Engineer: The target is a cold-shock protein from Stenotrophomonas, with this sequence: MADTGLFLLSDVFGQEDDSGRLLQVTQVVCRCLECSCRFTGRPNEGLIDLPGGAILSCPKCPNRQAISLARFADFLQKNV

The starting minibinder is: MKKDALVFYEDKKGDFRFPRSSDKASRVRSNVRRVLRRARRDVPDGYLFVAIVDENNNPVELEYPASASEKDIAKEALRVFLN

Folding the sequences together gives this model.
């Protein structure tokens, strides 16, 4: 599990290129650290795509965080 | 769900620094000031980003060079946020 400061990540899914480099995050299993809500961020459901990253948005409270692809890639390397 | 403005910059390693995740409209100018000052120190030839997320989670991303006017950035970001 990884603490982003506002969310606790328990799993990350994404599209990779042929060399295994993360191109886009498509699903994030996490918990909001503001209200303790556990949710799975998906496109149009709490996961908002950005160039070079994504926004996690809690479904129960206003908590949001922009998180880079580099941060998600670090999670995958350390929590496989 | 209310609109939100997230202010951040990308550091030299590609990580988003100071992603203000609980930011509210009332703090847009102060967040721009704080993040821009740090972006200018860390990556002076880089950019400051403002991602404005509407009630339906649709983002508008605004991009400014770190050399741009703090006042102009805050004014434009607030205009987009309030409309």
């Amino acid at each position: 599990m990884a603490d982003t400061g506002l969310f606790l990540l328990s799993d990350v899914f994404g599209q990779e290129d042929d060399s295994g480099r993360l191109l886009q995050v498509t699903q994030v299993v996490c918990r909001c650290l503001e209200c303790s809500c556990r949710f799975t961020g998906r496109p149009n459901e709490g996961l908002i795509d950005l160039p070079g990253g994504a926004i996690l948005s809690c479904p129960k409270c206003p908590n949001r965080q922009a998180i880079s692809l580099a941060r998600f890639a670090d999670f995958l390397q350390k929590n496989v | 769900m209310k609109k939100d403005a997230l202010v951040f910059y990308e550091d030299k390693k590609g990580d988003f620094r100071f992603p203000r995740s609980s930011d509210k409209a009332s703090r847009v100018r102060s967040n721009v000031r704080r993040v821009l000052r740090r972006a200018r120190r860390d990556v002076p030839d880089g950019y400051l980003f403002v991602a404005i997320v509407d009630e339906n989670n649709n983002p508008v991303e605004l991009e400014y060079p770190a050399s741009a006017s703090e006042k102009d950035i805050a004014k434009e970001a607030l205009r987009v946020f309030l409309n």

Analyst: All the structures and outcomes here are computed by a model rather than measured, and real binding may differ.

Engineer: What happens with F16E and E61Q together in the binder?

Analyst: Predicted binding is greatly reduced, with no reliable pose. In the starting design, the binder's Phe16 lies against the target's Gly53, Ala66, Ile67 and Ser68, while its Glu61 only grazes the target's Pro51. Putting a charge on that largely nonpolar patch is the likelier problem, though the pair doesn't separate the effects.

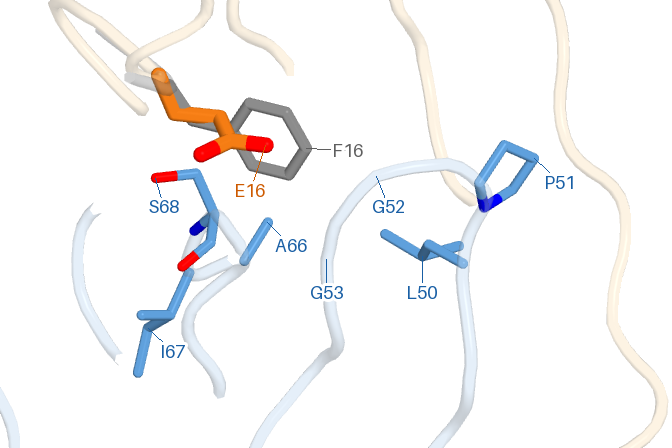
F16E laid onto the earlier pose near the target's Gly53, Ala66, Ile67 and Ser68, with the old side chain gray, the new one orange and target residues blue. Here and below, any dashes link polar atoms that lie close in one sampled model; the text follows the consensus of the predictions, so the two can differ.

Engineer: How does a candidate with K13R and S21L compare with the start?

Analyst: It is expected to be a weaker binder. Lysine and arginine at binder position 13 both just brush the target's Ala70. The clearer change is at 21, where serine hydrogen-bonds to the backbone of the target's Arg64. Leucine has no polar group to do that and finds no lasting contact, which may explain the loss.

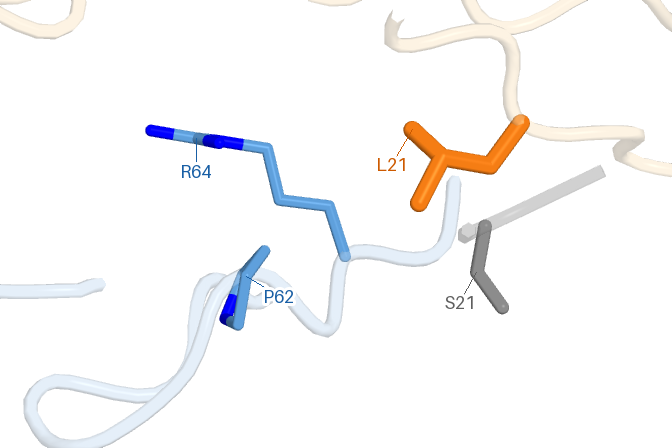
S21L beside the target's Pro62 and Arg64, with the old binder laid onto the new pose.

Engineer: And P59E?

Analyst: That is predicted to be very damaging, and the model can't place the binder with confidence. The binder's Pro59 rests on Ile48 and Leu50, in a strand of the target. These hydrocarbon side chains suit proline's ring but would offer a carboxylate no partner.

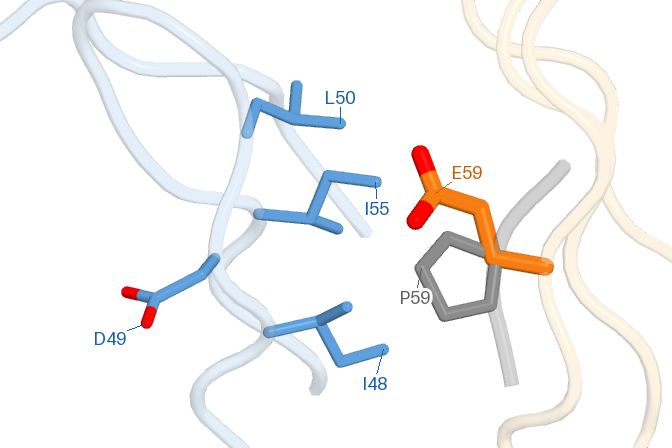
P59E near the target's Ile48 and Leu50.

Engineer: What about D15S with S22P?

Analyst: The pair is predicted to impair binding. The binder's Asp15 hydrogen-bonds to the target's Ser68 and forms a salt bridge with its Arg71; the shorter, neutral serine hardly reaches either. Binder position 22 makes no stable target contact with either residue, but proline could disturb its strand, so either replacement may contribute.

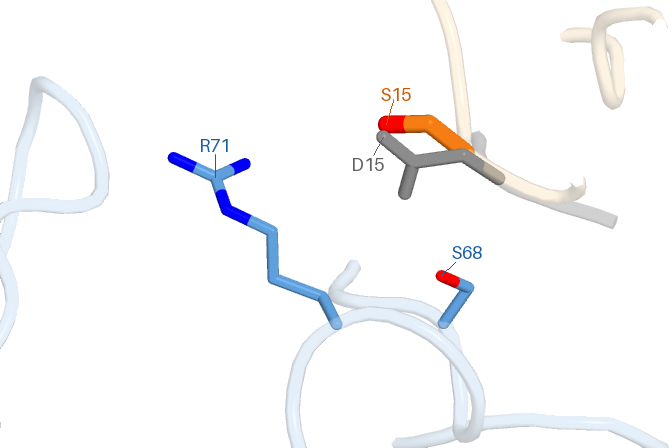
D15S with the target's Ser68 and Arg71.

Engineer: Suppose the binder takes P19E and S21R.

Analyst: Predicted binding is improved, and this becomes the baseline. The binder's loop residue Pro19 rests on the target's Gln65; Glu19 keeps that contact and also packs against the target's Ala66 and hydrogen-bonds to its backbone. Arg21 trades serine's bond to the target's Arg64 backbone for one to the Pro62 backbone, and lies along Arg64. Elsewhere, the binder's Glu61 settles on the target's Pro51, while its Leu6 leaves Arg64. Both long side chains seem to combine packing with backbone bonding, but neither can take the credit alone.

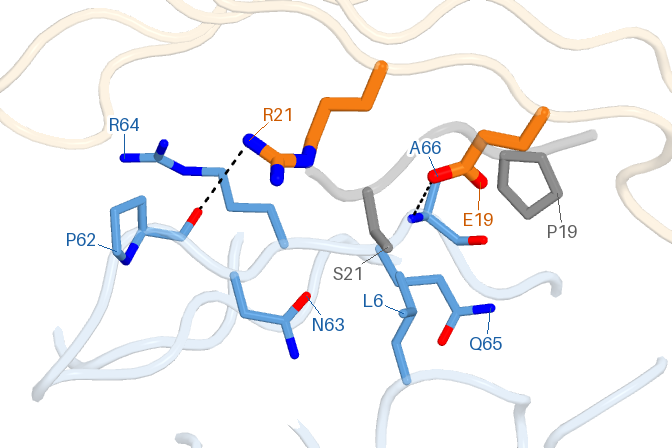
P19E and S21R along the target's Pro62, Arg64, Gln65 and Ala66.

Engineer: What does V53Q do to that baseline?

Analyst: It is computed to be highly unfavorable, leaving no dependable pose. The binder's Val53 sits in a strand and packs against the target's Arg64. Glutamine is longer and polar, and may fit poorly where a compact, strand-favoring side chain sits.

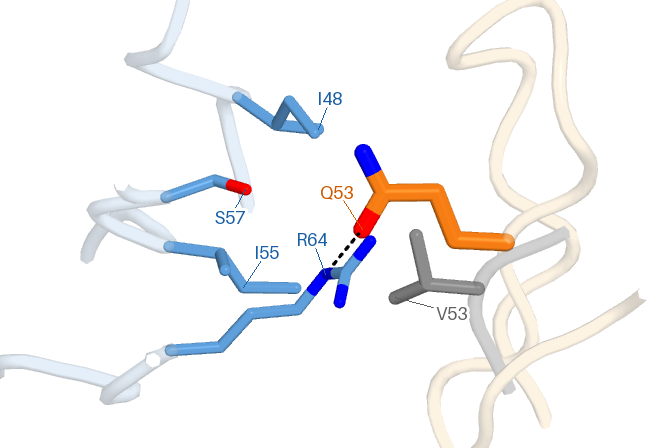
V53Q near the target's Ile48, Ile55 and Arg64.

Engineer: How do F16L and E19D fare together?

Analyst: This candidate is expected to be a far weaker binder, and its placement is uncertain. The binder's Phe16 covers the target's Gly52, Gly53 and Ala66 through Ser68, and leucine keeps the hydrophobicity without the flat ring. Aspartate keeps the charge of the binder's Glu19 but may be too short to bond to the target's Ala66 backbone. Either loss could matter.

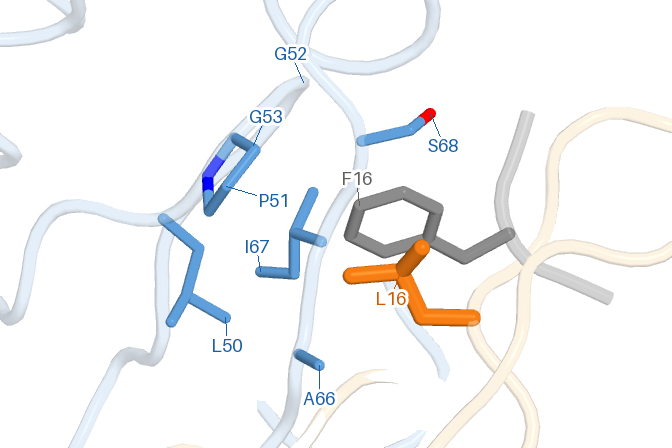
F16L near the target's Gly52, Gly53, Ala66, Ile67 and Ser68.

Engineer: What is the effect of E61F?

Analyst: It is predicted to be advantageous, so it joins Glu19 and Arg21 in the baseline. The binder's Glu61 packs only on the target's Pro51, whereas Phe61 covers Leu50 as well. An aromatic ring probably suits these nonpolar neighbors better than a carboxylate does.

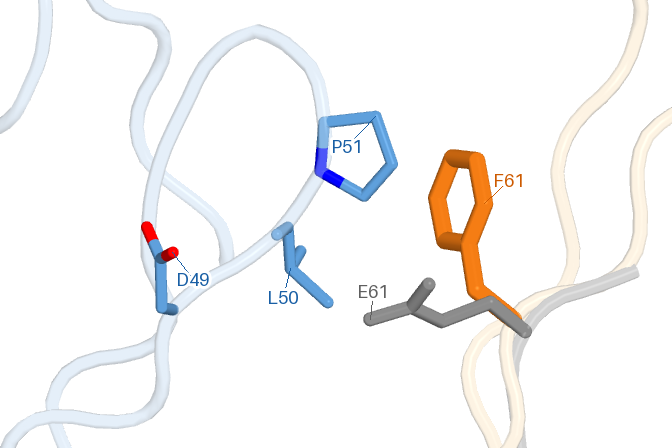
E61F beside the target's Leu50 and Pro51.

Engineer: The binder's Arg21 is close to the target's Arg64, another positive charge. What about R21E?

Analyst: The reversal is predicted to impair binding. Glu21 only skims the target's Pro62, Asn63 and Arg64, giving up arginine's backbone hydrogen bond and packing. The binder's Glu19 also loses its hold on the target's Gln65 and Ala66, and its Asp15 loses the bond to Ser68. New contacts appear, from the binder's Phe18 to the target's Leu6 and Gln65 and from its Arg20 to the target's Glu34, but evidently don't compensate. Arginine's reach and hydrogen bonding seem to outweigh the repulsion.

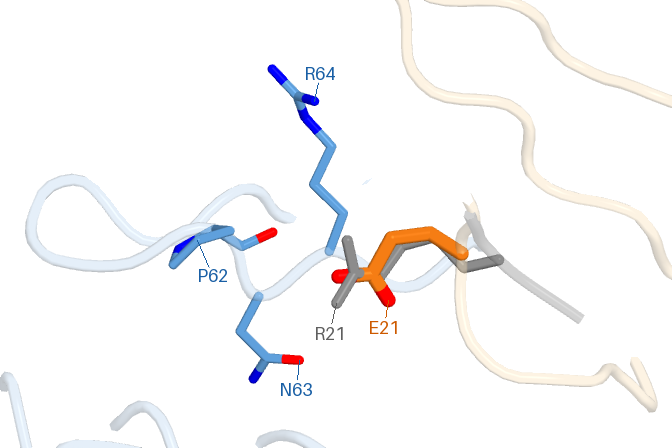
R21E with the target's Pro62, Asn63 and Arg64.

Engineer: And D54Y combined with F61W?

Analyst: Predicted binding is sharply reduced, and no trustworthy pose emerges. The binder's Asp54 is barely in contact with the target's Arg64, while its Phe61 sits on Leu50 and Pro51. Both replacements add bulk and one removes a charge, but the contacts don't show which is responsible.

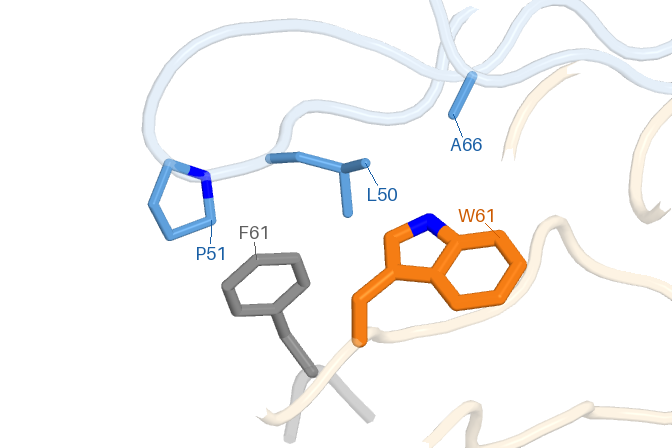
F61W laid onto the earlier pose near the target's Leu50 and Pro51.

Engineer: What does F16V do on its own?

Analyst: It is predicted to be severely damaging, with no convincing pose. Valine is hydrophobic but probably much too small to span the target's Gly53, Ala66, Ile67 and Ser68 as the binder's Phe16 does.

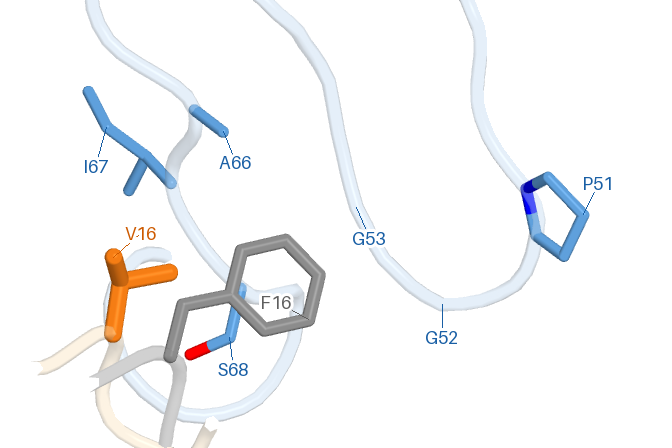
F16V near the target's Gly53, Ala66, Ile67 and Ser68.

Engineer: Isoleucine is a little larger. How about F16I?

Analyst: That too is expected to be a much weaker binder, again without a settled position. Glycine leaves the target's backbone exposed at Gly53, and a flat ring can lie against such a surface in a way that a branched chain presumably cannot.

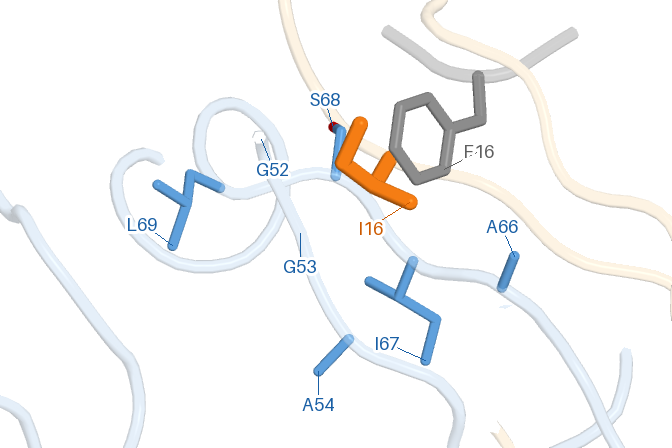
F16I laid onto the earlier pose near the target's Gly53, Ala66, Ile67 and Ser68.

Engineer: And F16Q?

Analyst: Glutamine is computed to be strongly unfavorable, and the pose is unreliable. Its flexible chain and small polar amide seem a poor substitute for the ring's broad contact with the target's Gly53 and Ala66. Since it is neutral, charge is not the only hazard here.

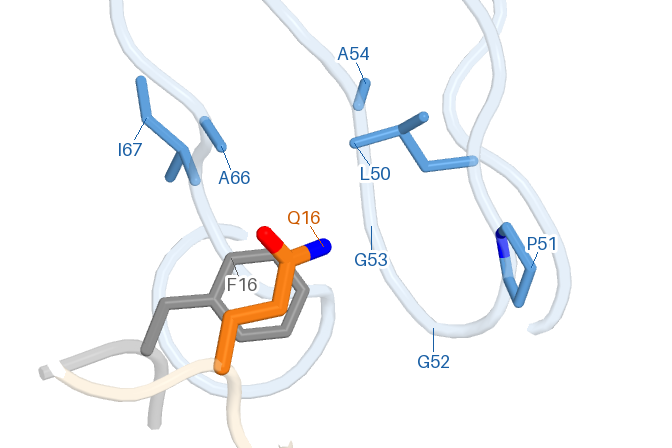
F16Q near the target's Gly53, Ala66 and Ile67.

Engineer: What comes of V53W?

Analyst: It is predicted to impair binding greatly. In this baseline, the binder's Val53 lightly touches the target's Ile48, Ile55 and Arg64. Tryptophan packs against them all, and the binder's Phe16 picks up the target's Leu50. However, the binder's Leu6 comes off the target's Gln65, its Arg21 off Arg64 and its Asn57 off Ile48. The large ring may gain its own contacts by pushing neighbors out of theirs.

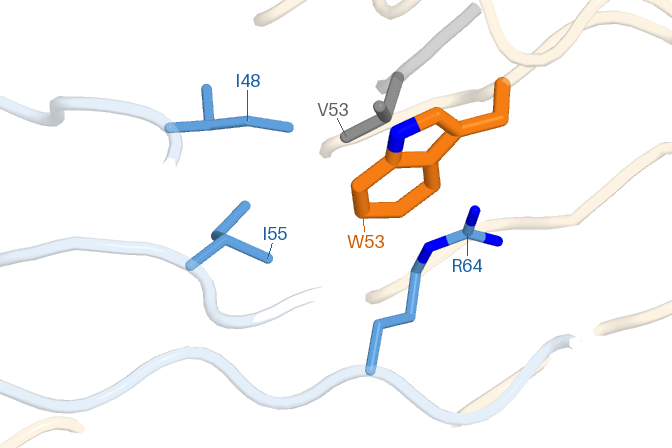
V53W against the target's Ile48, Ile55 and Arg64.

Engineer: How does D15N compare?

Analyst: It is predicted to be tolerated, with binding about unchanged, and the baseline keeps aspartate. Either residue at binder position 15 hydrogen-bonds to the target's Ser68. The earlier salt bridge with the target's Arg71 is already absent from this baseline, which may be why the charge is dispensable.

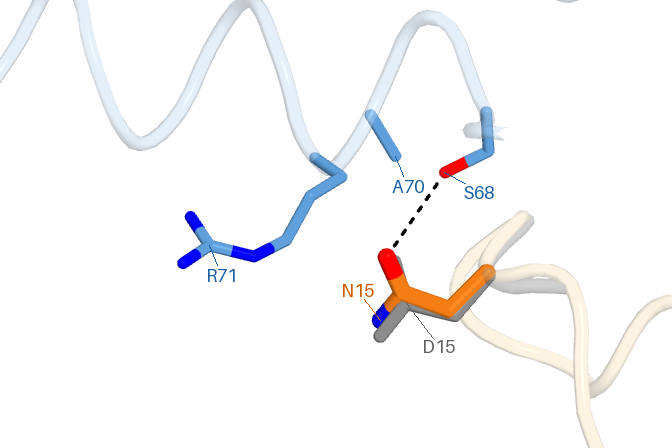
D15N with the target's Ser68 and Arg71.

Engineer: What about N57A?

Analyst: Predicted binding is heavily reduced. The binder's Asn57 both packs on the target's Ile48 and hydrogen-bonds to its Arg64. Alanine cannot make that side-chain bond and only grazes the target's Asn44 and Ile48, so it probably fails at both jobs.

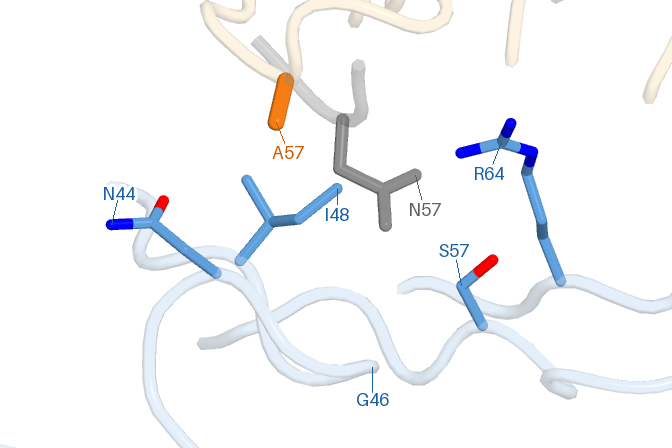
N57A near the target's Asn44, Ile48 and Arg64.

Engineer: What happens with F16W?

Analyst: Tryptophan is predicted to improve binding and is carried into the baseline. It keeps phenylalanine's contacts with the target's Gly53, Ala66, Ile67 and Ser68 and extends to Leu50 and Gly52. The binder's Ala51 and Pro59 also gain packing on the target's Leu50, and its Val53 on Arg64, although its Asp15 loses the bond to Ser68. A wider aromatic face seems to cover this shallow patch more fully.

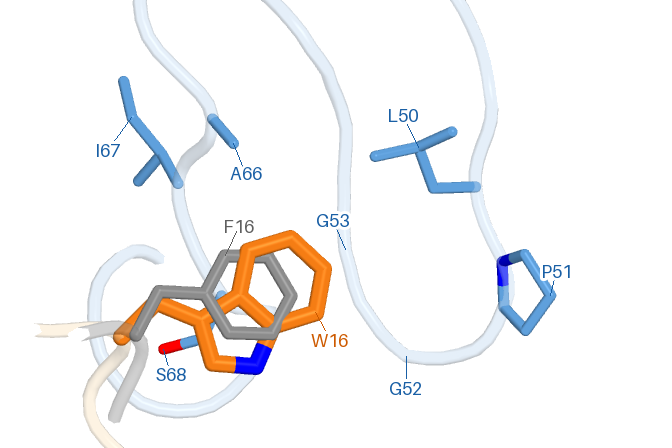
F16W against the target's Leu50, Gly52, Gly53, Ala66, Ile67 and Ser68.

Engineer: And D4E together with F61I?

Analyst: That candidate is expected to be a weaker binder. Glu4 preserves the packing and salt bridge that the binder's Asp4 makes with the target's Arg64. Ile61 keeps the target's Pro51 but loses Leu50, as does the binder's Ala51 its contact with Leu50. Poorer coverage there is the likelier cause, though D4E cannot be ruled out.

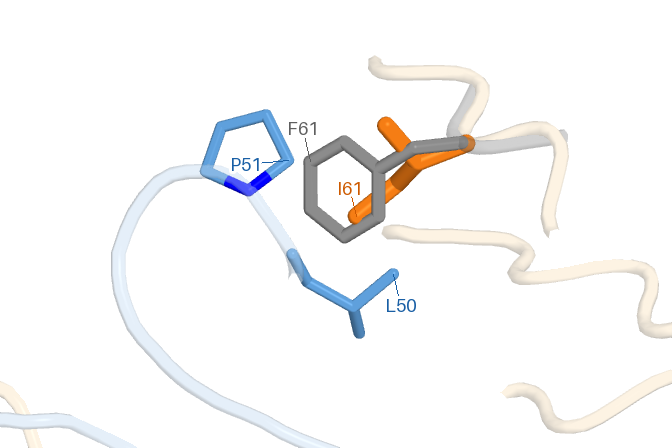
F61I beside the target's Leu50 and Pro51.

Engineer: Which design comes out best overall?

Analyst: The one carrying F16W, P19E, S21R and E61F, which has a confidently modelled interface and is expected to be a far stronger binder than the start. Its sequence is: MKKDALVFYEDKKGDWRFERRSDKASRVRSNVRRVLRRARRDVPDGYLFVAIVDENNNPVFLEYPASASEKDIAKEALRVFLN

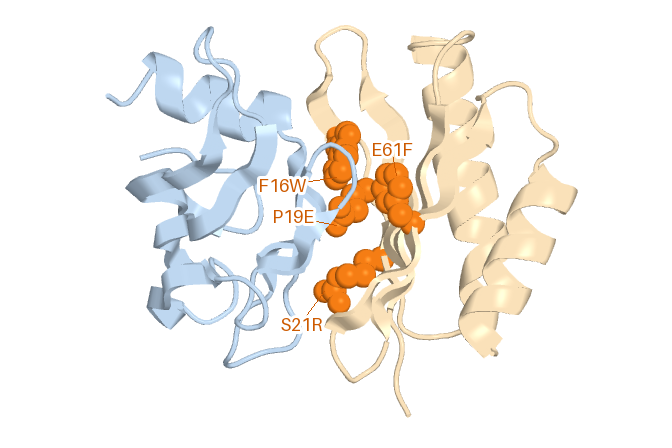
The whole final complex, with the target pale blue, the binder pale orange and the side chains that differ from the start as orange spheres.

Engineer: So what does this target want from a binder?

Analyst: The predictions favor a broad aromatic ring at binder position 16, best as tryptophan, over the target's Gly52, Gly53 and Ala66 through Ser68. They also favor nonpolar cover for the target's Ile48, Leu50 and Pro51, supplied by the binder's Pro59 and Phe61 with help from Ala51. The binder's Leu6 and Phe8 add packing on the target's Ile55 and Ala66, respectively.

Along the target's Pro62 to Ala66, the favored side chains are long and able to bond to backbone, as the binder's Glu19 and Arg21 do. The target's Arg64 is met by an acid at binder position 4, a hydrogen-bonding asparagine at 57 and a compact valine at 53. Binder position 15 accepts either aspartate or asparagine.

In the binder, the predictions argue against aliphatic or polar residues at 16, glutamate at 59, longer or bulkier side chains at 53, and trimming 57 to alanine. They also disfavor glutamate at 21, where pairing opposite charges seems to matter less than keeping the backbone hydrogen bond and the packing around it.